Nanobody mutations against the ascorbate-specific PTS system EIIA component

Target, the ascorbate-specific PTS system EIIA component: MEFTDKNTEFDIVVKDWEQAILETGKLLEESGYANENYKYNIINDVKNYGSYIMISPNVVIPHTRPENGALKIGCTIITIKNDIYFDDNNKDAIKVLIGFTAIDNKNHLEMLKNIINIIEKGLVDKLNYFLNLSKKDKLIYLNSLVKGGK

Starting nanobody binder, numbered sequentially along its chain: EVQLVESGGGLVQPGGSLRLSCAASGFTFDPVVSIHWVRRAPGKGEELVARLYTLSRDTYYADSVKGRFTISADISKNTAYLQMNSLRVEDTAVYYCARNGLVEDDGYPRLAFDHWGQGTLVTVSS

Structure prediction before any mutation:
């Protein structure tokens, strides 16, 4: 897993959580990981089942089933500059979106494990530090979490 | 097969305490990302009572229960708890638990709010 300018977008402004998911899906599409329907299927899942994709305060992992538009295994990261929220009673702003796709059970589990490890190591206790880094330093920081392997 | 079973409800007087349990039965080998307690009072909609994120250890409580209720979990027993102290008549409801964790639904592992149990009734009455 490697983060580059092609699978990341930092400090964007969106109007609501639906637009944040649409931007994540657009980045997954542009990277060749998902088709155009994937993002809408994520939005439908959140509307039907709640904010299941928020796994720690401010950090969400947009994803849905492979048959809902996944094309390749892949991962993207977006950060949001303004404060946006889900429609439920969740009081935590969405700040980081780690979108991913998988096409089989093994790669899905591996991707989830890698994403959870990145979040635990660098996007829980050090979230505000990360969010205040420059765009270049955000990218360096994320790749240091992957390369640390622990 | 994974099932969530809530227990520990009952009739209690105002000011009393109850401890609710939510046990997962069957296989759960996946990390639990968050645990939720939700209640539904008679004739009313659902209210999120408490949430625990396991990675950050961050908790949320509804304003109506803050300071009186405590959410916790024993991962080794696949069990979550809601300690309810200083109970009030308005806490009367059916209490449900849910977890957000990795599930293998249709053989595809994904994060999901999996099963809601049948709930456990809490009645607070003098």
């Amino acid at each position: 897993m490697e983060f580059t300018d092609k699978n990341t977008e930092f400090d964007i402004v969106v109007k609501d959580w639906e637009q944040a998911i649409l931007e994540t899906g657009k980045l997954l599409e542009e990277s060749g990981y998902a088709n155009e329907n994937y993002k809408y299927n994520i939005i439908n899942d959140v509307k039907n089942y709640g904010s299941y994709i928020m796994i720690s305060p401010n950090v969400v992992i947009p994803h849905t089933r492979p048959e809902n538009g996944a094309l390749k295994i892949g991962c993207t990261i977006i950060t949001i500059k303004n404060d946006i929220y889900f429609d439920d009673n969740n009081k935590d702003a969405i700040k980081v979106l780690i979108g991913f796709t998988a096409i089989d059970n093994k790669n899905h589990l591996e991707m989830l494990k890698n994403i959870i490890n990145i979040i635990e190591k660098g996007l829980v206790d050090k979230l505000n530090y990360f969010l205040n880094l420059s765009k270049k330093d955000k990218l360096i920081y994320l790749n240091s979490l992957v390369k640390g392997g622990k | 097969e994974v099932q969530l079973v809530e227990s520990g409800g009952g009739l209690v007087q105002p000011g009393g305490s109850l401890r609710l349990s939510c046990a997962a039965s069957g296989f759960t080998f996946d990390p639990v990302v968050s645990i939720h307690w939700v209640r539904r009072a008679p004739g009313k909609g659902e209210e999120l009572v408490a949430r625990l994120y396991t990675l950050s250890r961050d908790t949320y409580y509804a304003d109506s229960v803050k300071g009186r209720f405590t959410i916790s979990a024993d991962i080794s027993k696949n069990t979550a708890y809601l300690q309810m102290n200083s109970l009030r008549v308005e806490d009367t409801a059916v209490y449900y638990c849910a977890r957000n964790g990795l599930v293998e639904d249709d053989g595809y592992p994904r994060l999901a709010f999996d099963h809601w149990g049948q709930g456990t009734l809490v009645t607070v009455s003098s």

All structures and binding effects here are computed predictions, not measurements.

1. Q: The starting binder is the first baseline. What happens on changing its tyrosine 53 to aspartate, serine 56 to tyrosine, aspartate 106 to serine and glycine 107 to leucine? In CDR2, Tyr53 lies along target Met54 through Pro57, and Ser56 meets target Val124. In CDR3, Asp106 has no steady partner, while the Gly107 backbone hydrogen-bonds to target Asn105. A: The mutant is predicted to be strongly deleterious and is dropped. It cannot be placed reliably on the target, perhaps because a small, charged aspartate cannot replace an aromatic ring against a largely nonpolar stretch.

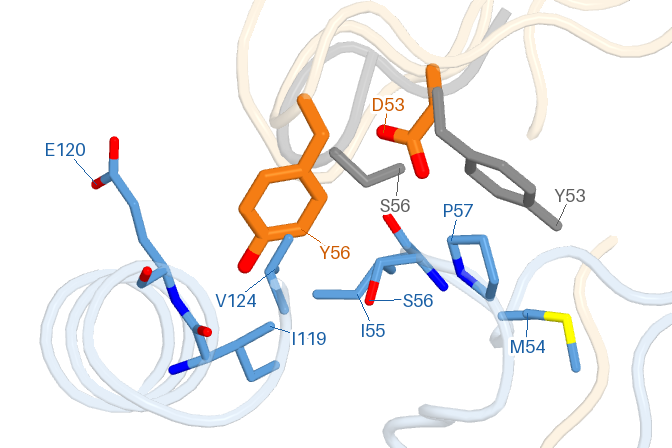
Binder tyrosine 53 to aspartate and serine 56 to tyrosine, overlaid on the earlier pose near target Ile55, Pro57 and Val124, with old side chains gray, new ones orange and target residues blue. Here and below, any dashes link polar atoms that lie close in one sampled model; the text follows the consensus of the predictions, so the two can differ.

2. Q: What about binder proline 31 to arginine, proline 109 to valine and alanine 112 to glycine? Pro31 in CDR1 grazes target Ile116, and Ala112 in CDR3 grazes target Tyr52. Pro109 rests on target Asn105 and makes a backbone hydrogen bond to target His108. A: This set is expected to help and becomes the baseline. Val109 now packs against target Leu109, while Arg31 and Gly112 keep the same light contacts. Binder Asn100 and Leu111 lose their packing on target Tyr52 and Ile61, respectively. Pairing valine with leucine may bury nonpolar surface, though its contribution is not isolated.

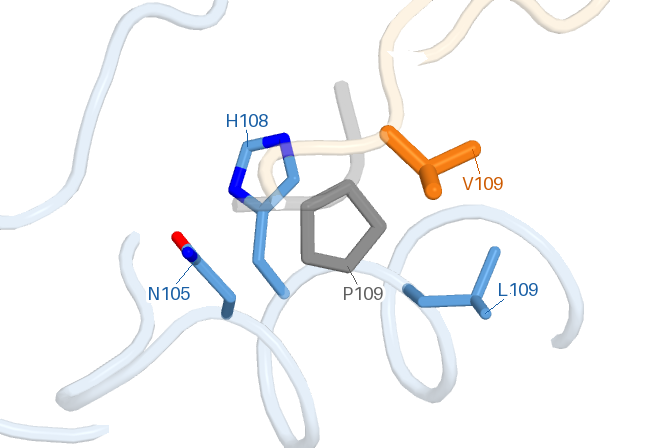
Binder proline 109 to valine, with target Asn105, His108 and Leu109.

3. Q: How does the binder respond to valine 32 to leucine, arginine 110 to glycine and leucine 111 to glycine? Val32 in CDR1 has no lasting contact. In CDR3, Arg110 brushes target His63 and Leu112, and Leu111 packs against target Tyr52 and His63. A: The mutations are computed to be favorable and are carried forward. The pose shifts, Leu32 reaches target Ile55 and Ile116, and the glycines touch only lightly. Binder Leu102 leaves target Leu112 for Tyr52 and Ile55, and binder Tyr53 hydrogen-bonds to target Asn90. Binder Val33 loses its packing and Gly107 its hydrogen bond. A slimmer, more flexible CDR3 may let the leucines settle onto hydrophobic surface.

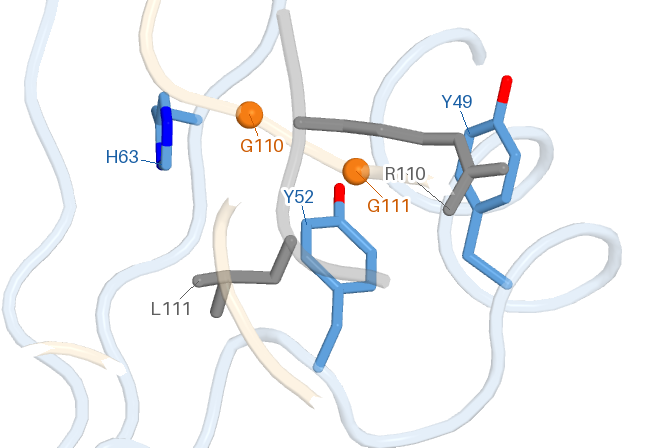
Binder arginine 110 and leucine 111 to glycine near target Tyr49, Tyr52 and His63, with the old binder overlaid on the new pose.

4. Q: What follows from binder arginine 51 to tyrosine, aspartate 58 to isoleucine and glycine 107 to aspartate? In CDR2, Arg51 forms a salt bridge with target Asp92, and Asp58 sits against target Pro57. Gly107 skims target Asn105, His108 and Leu109. A: They are predicted to destabilize the complex greatly, so the baseline stands. No dependable pose emerges. Tyrosine cannot keep the salt bridge, and a charged side chain at 107 may fit poorly beside the target helix.

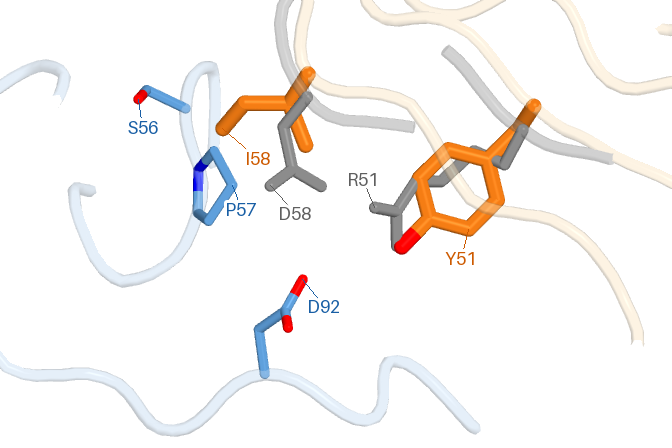
Binder arginine 51 to tyrosine and aspartate 58 to isoleucine, superimposed on the earlier pose beside target Ser56, Pro57 and Asp92.

5. Q: What is the effect of binder tyrosine 108 to glycine with glycine 111 to phenylalanine? Tyr108 in CDR3 covers target His63 through Pro66 and His108, and hydrogen-bonds to the backbone of target Arg65. Gly111 lightly touches target Tyr49 and Tyr52. A: The pair is expected to hurt badly and is discarded. Its placement is uncertain, but a ring added at 111 probably cannot make up for the broad packing removed at 108.

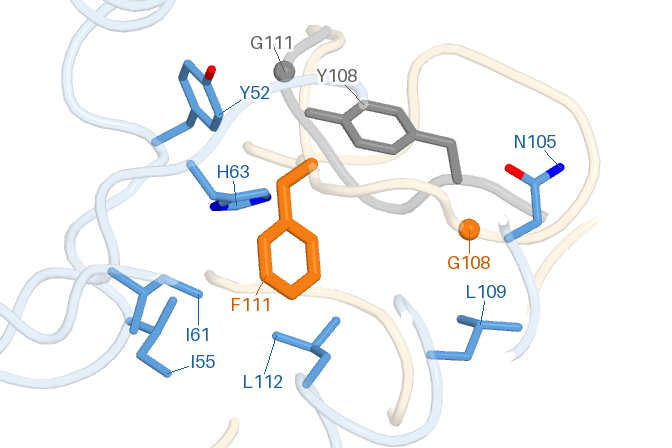
Binder tyrosine 108 to glycine and glycine 111 to phenylalanine, with target Tyr52, His63 and Leu112.

6. Q: How do binder aspartate 30 to asparagine, aspartate 58 to serine, asparagine 100 to serine and phenylalanine 113 to arginine fare? Asp30 in CDR1 has no steady partner, and Asp58 meets target Pro57. In CDR3, Asn100 grazes target Tyr49, Ser51 and Tyr52, and Phe113 grazes target Tyr49. A: The mutant is predicted to be beneficial and is the new baseline. Ser58 and Arg113 keep their predecessors' contacts, while Asn30 and Ser100 hold none steadily. Binder Tyr53 trades its hydrogen bond to target Asn90 for packing on target Asp92, and binder Arg51 loses its salt bridge. Removing negative charge at 58, which starts out near target Asp92, may ease repulsion.

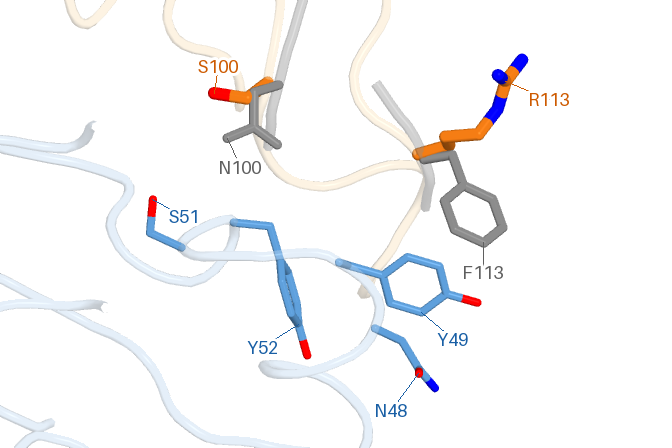
Binder asparagine 100 to serine and phenylalanine 113 to arginine, with target Tyr49, Ser51 and Tyr52.

7. Q: What comes of binder tyrosine 53 to tryptophan, leucine 55 to phenylalanine, glycine 107 to glutamate and valine 109 to isoleucine? Tyr53 covers target Met54 through Pro57 and hydrogen-bonds to target Asp92, and Leu55 meets target Ile55 and Glu120. Gly107 skims the helix at target Asn105. Val109 contacts target Leu112, and its backbone bonds to target His63 and His108. A: The result is computed to be highly unfavorable, leaving the baseline unchanged. Phe55 reaches target Ile116 and Ile119, and Ile109 meets target Leu109, but the hydrogen bonds from binder positions 53, 106 and 109 vanish. So does the salt bridge from binder Asp105 to target Arg65. Extra hydrophobic bulk apparently cannot repay these polar losses.

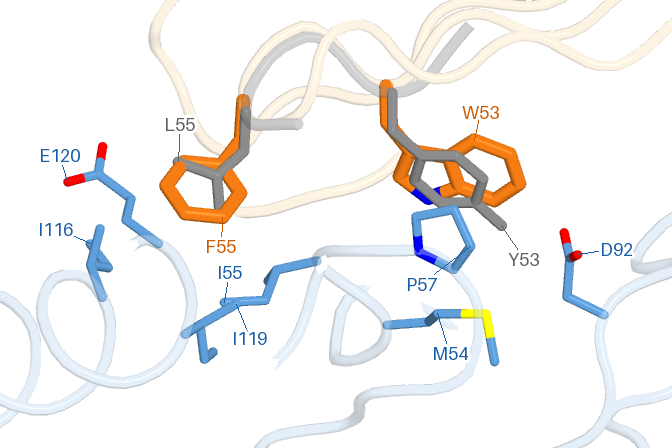
Binder tyrosine 53 to tryptophan and leucine 55 to phenylalanine, with target Ile55, Asp92 and Ile119.

8. Q: What about binder leucine 32 to valine, tyrosine 53 to lysine and serine 56 to lysine? Leu32 rests on target Ile116, Tyr53 on target Met54 through Pro57 and Asp92, and Ser56 on target Val124. A: This mutant is predicted to be severely deleterious and is set aside. It has no trustworthy pose. Valine may fall short of target Ile116, and charged lysines are probably costly to bury against nonpolar groups.

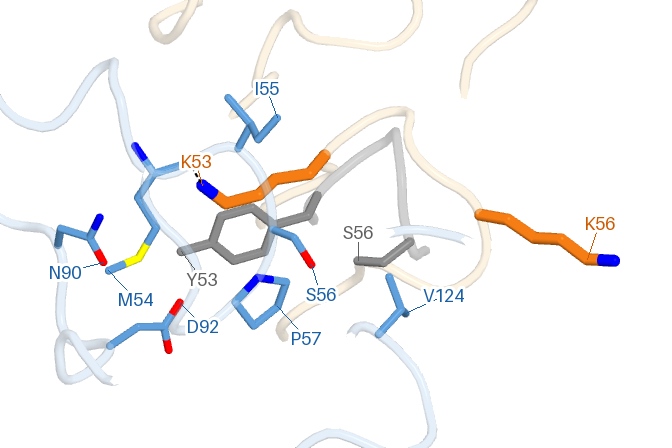
Binder tyrosine 53 and serine 56 to lysine, with target Pro57, Asp92 and Val124.

9. Q: What happens with binder serine 56 to aspartate, glycine 111 to tyrosine and glycine 112 to tryptophan? Ser56 contacts target Val124. Both glycines brush target Tyr49, and Gly111 also brushes target Tyr52. A: The mutations are expected to hurt greatly and are not kept. The binding geometry is unresolved. Large rings may crowd a turn that relies on glycine's flexibility, and aspartate is a poor partner for valine.

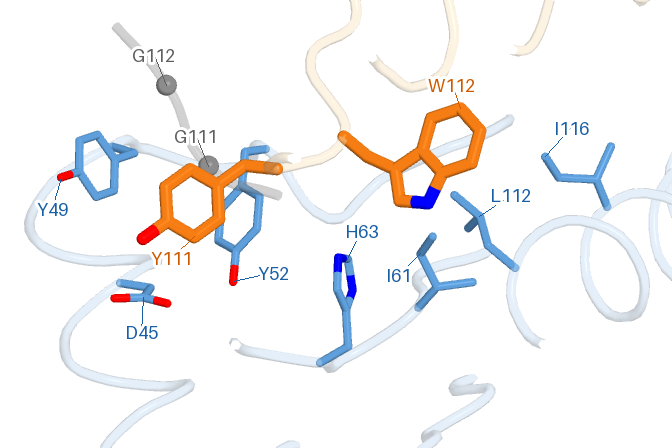
Binder glycine 111 to tyrosine and glycine 112 to tryptophan, with target Tyr49, Tyr52 and His63.

10. Q: How do binder leucine 55 to tyrosine and aspartate 106 to phenylalanine fare? Leu55 lies against target Ile55 and Glu120, and the Asp106 backbone hydrogen-bonds to target Asn105. A: They are predicted to destabilize the complex severely, and the baseline holds. Without a reliable pose, contacts cannot explain the result. Phenylalanine could in principle keep a backbone bond, although either ring might distort its loop.

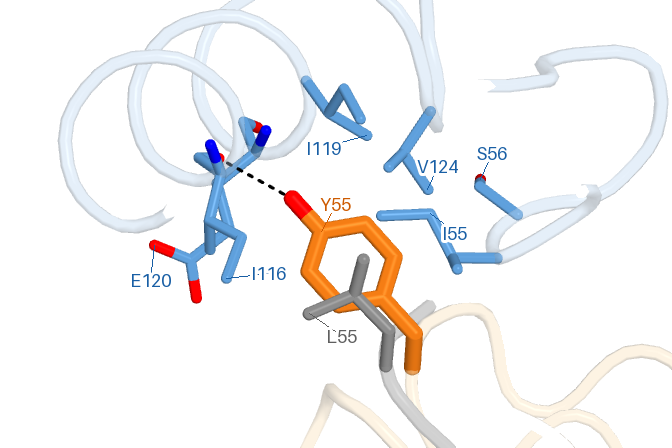
Binder leucine 55 to tyrosine, with target Ile55, Ile116 and Glu120.

11. Q: What results from binder tyrosine 53 to leucine and tyrosine 108 to tryptophan? Tyr53 packs along target Met54 through Pro57 and bonds to target Asp92. Tyr108 packs along target His63 through Pro66 and bonds to the target Arg65 backbone. A: The pair is computed to be strongly unfavorable and is dropped. Leu53 retains only target Ser56 and Pro57, while Trp108 gains target Ala102 but loses target His63. Both hydrogen bonds disappear. These losses seem to outweigh the salt bridge that binder Arg51 regains with target Asp92.

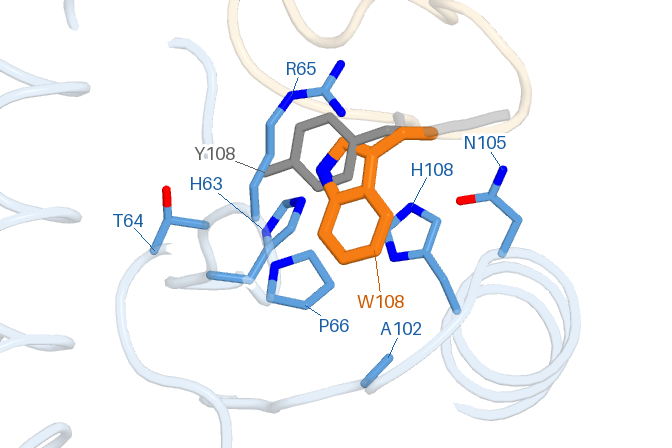
Binder tyrosine 108 to tryptophan, with target His63, Arg65, Ala102 and His108.

12. Q: What if binder tyrosine 53 to leucine comes with aspartate 105 to asparagine? Tyr53 spans target Met54 through Pro57 and Asp92, and Asp105 in CDR3 forms a salt bridge with target Arg65. A: The combination is predicted to be highly deleterious, so the baseline stays. No pose is well defined. Leucine lacks the ring and hydroxyl, asparagine lacks the charge, and either loss could matter.

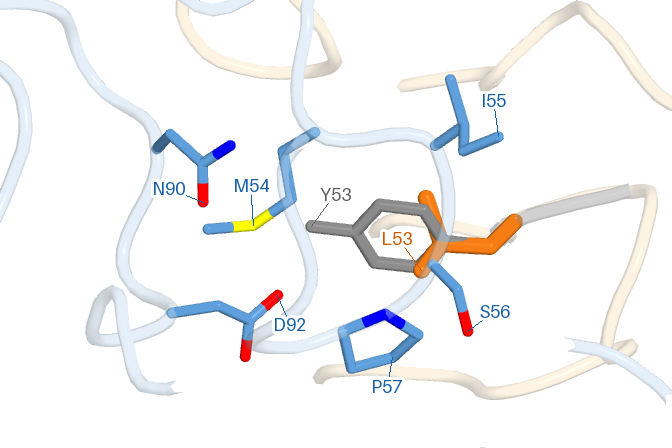
Binder tyrosine 53 to leucine, overlaid on the earlier pose near target Met54, Pro57 and Asp92.

13. Q: What do binder serine 58 to phenylalanine and tyrosine 108 to histidine do? Ser58 touches target Pro57, and Tyr108 covers target His63 through Pro66 and His108. A: They are expected to hurt substantially and are discarded. Phe58 adds target Val124, but the new histidine keeps only target Thr64 and Arg65, without the hydrogen bond. Binder Tyr53, Leu102 and Asp106 also lose contacts. The smaller ring probably fills tyrosine's site poorly.

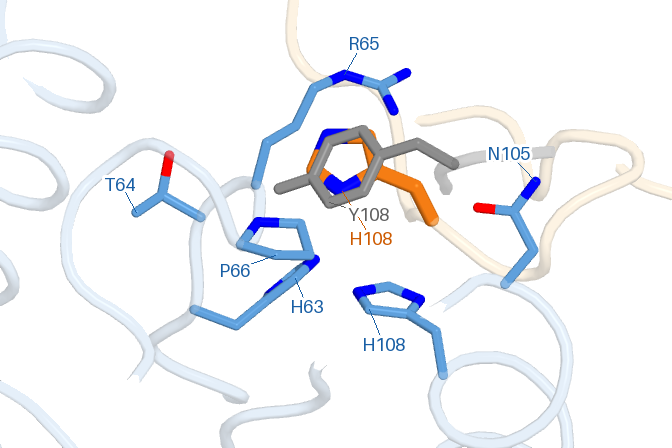
Binder tyrosine 108 to histidine, with target His63, Thr64, Arg65 and Pro66.

14. Q: What about binder threonine 54 to leucine and aspartate 114 to glutamate? Thr54 in CDR2 has no steady target contact, and Asp114 in CDR3 just reaches target Tyr49. A: The mutations are predicted to stabilize the complex and join the baseline. Neither new residue holds a lasting contact, so the interface offers no direct explanation.

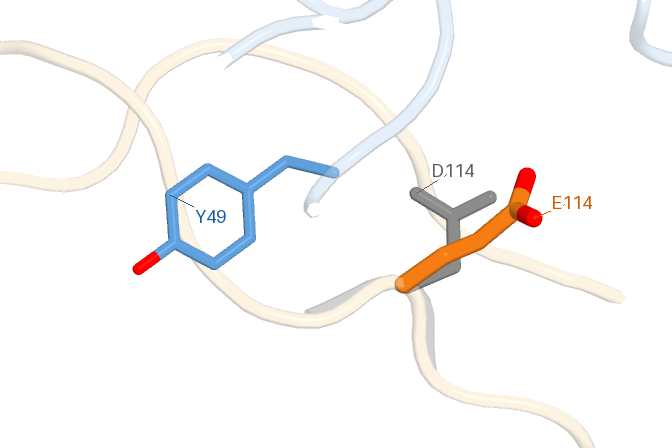
Binder aspartate 114 to glutamate, with target Tyr49.

15. Q: How does the binder respond to glycine 107 to glutamine, tyrosine 108 to tryptophan and glycine 112 to tyrosine? Gly107 skims target Asn105, His108 and Leu109, Tyr108 packs around target Arg65 and bonds to its backbone, and Gly112 grazes target Tyr49. A: The mutant is computed to be very unfavorable and is set aside. Gln107 gains a backbone bond to target Asn105, and Tyr112 adds no contact. Trp108 preserves the packing but not the hydrogen bond, and binder Val109 loses its bond to target His63. This suggests that aromatic coverage alone is insufficient here.

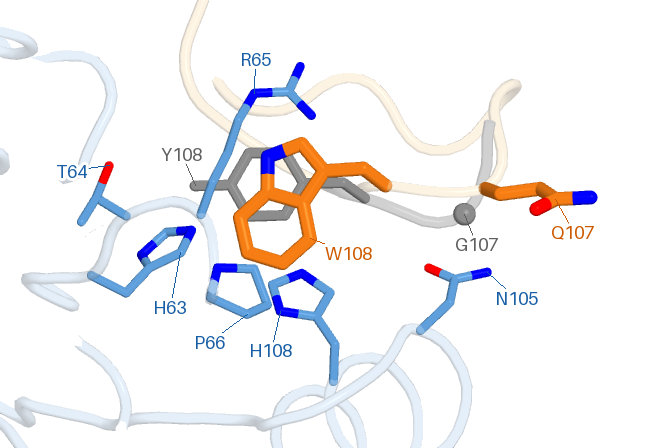
Binder tyrosine 108 to tryptophan and glycine 107 to glutamine, with target His63, Arg65 and Asn105.

16. Q: What follows from binder serine 100 to lysine, glycine 111 to leucine and arginine 113 to phenylalanine? The old contacts are all faint: Ser100 with target Ser51 and Tyr52, Gly111 with target Tyr49 and Tyr52, and Arg113 with target Tyr49. A: The set is predicted to be deleterious, and the baseline remains. Lys100 grazes target Asp88, and Phe113 grazes target Tyr49. Leu111 packs against target Arg65, which loses its salt bridge to binder Asp105. Bulk at 111 may rearrange CDR3, at a cost that binder Arg51's restored salt bridge does not offset.

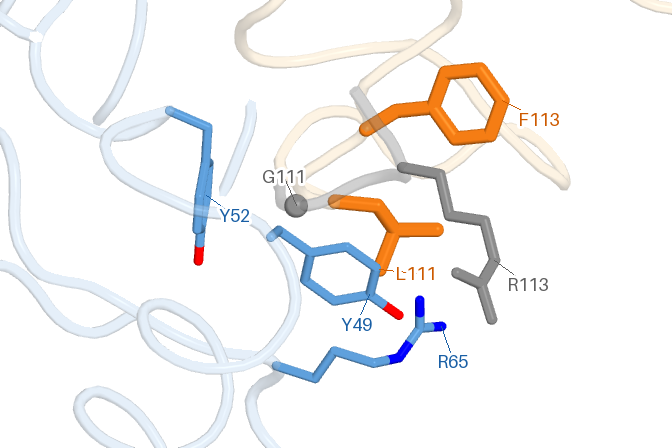
Binder glycine 111 to leucine and arginine 113 to phenylalanine, with target Tyr49, Tyr52 and Arg65.

17. Q: What is the effect of binder serine 58 to aspartate, valine 109 to proline and arginine 113 to phenylalanine? Ser58 meets target Pro57, and Arg113 brushes target Tyr49. Val109 rests on target Leu112, with backbone bonds to target His63 and His108. A: These mutations are expected to hurt severely and are not kept. Asp58 stays on target Pro57, Phe113 has no steady partner, and Pro109 moves to target Tyr52 without the backbone bonds. Proline's rigidity and missing amide hydrogen may be responsible, as may renewed negative charge near target Asp92.

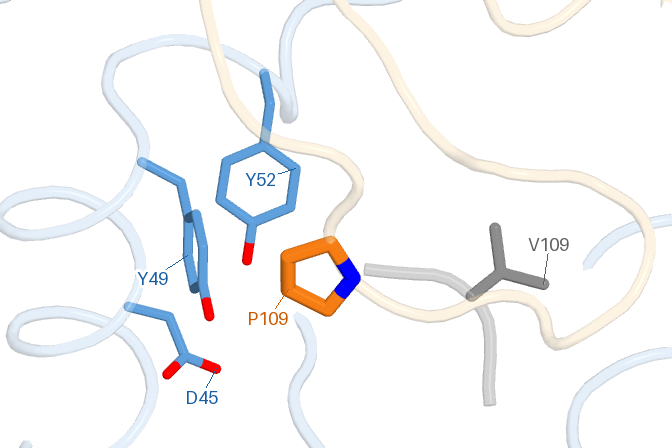
Binder valine 109 to proline near target Asp45, Tyr49 and Tyr52, with the old binder superimposed on the new pose.

The best design overall is mutant 14, which also carries the mutations of mutants 2, 3 and 6. It is computed to be far more favorable than the start, and its interface is modelled with confidence.

Its sequence: EVQLVESGGGLVQPGGSLRLSCAASGFTFNRLVSIHWVRRAPGKGEELVARLYLLSRSTYYADSVKGRFTISADISKNTAYLQMNSLRVEDTAVYYCARSGLVEDDGYVGGGREHWGQGTLVTVSS

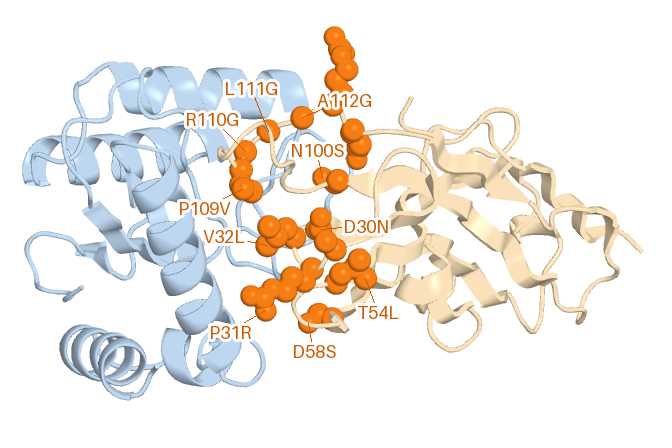
The whole final complex, with the target pale blue, the binder pale orange and side chains that differ from the start as orange spheres.

What does this target want from a binder? Every mutant combines mutations, so single-position preferences are inferences. The predictions favor tyrosine at binder positions 53 and 108, where it joins broad packing to hydrogen bonding. Tyr53 covers target Met54 through Pro57 and bonds to target Asp92, while Tyr108 covers target His63 through Pro66 and bonds to the target Arg65 backbone.

Around these anchors, the predictions favor binder leucines at 32, 55 and 102 against the patch formed by target Tyr52, Ile55 and Ile116. Binder Val109 supplies packing on target Leu112 and backbone bonds to target His63 and His108. The final model also pairs binder Asp105 with target Arg65, and binder Arg31 with target Glu120.

Elsewhere on the binder, the predictions favor small residues: serine at 56 and 58, and glycine at 107 and 110 through 112. They disfavor replacing either anchor tyrosine, even with another aromatic, adding bulk or charge at 56, 58 or 107, enlarging 55, 111 or 112, and returning proline to 109.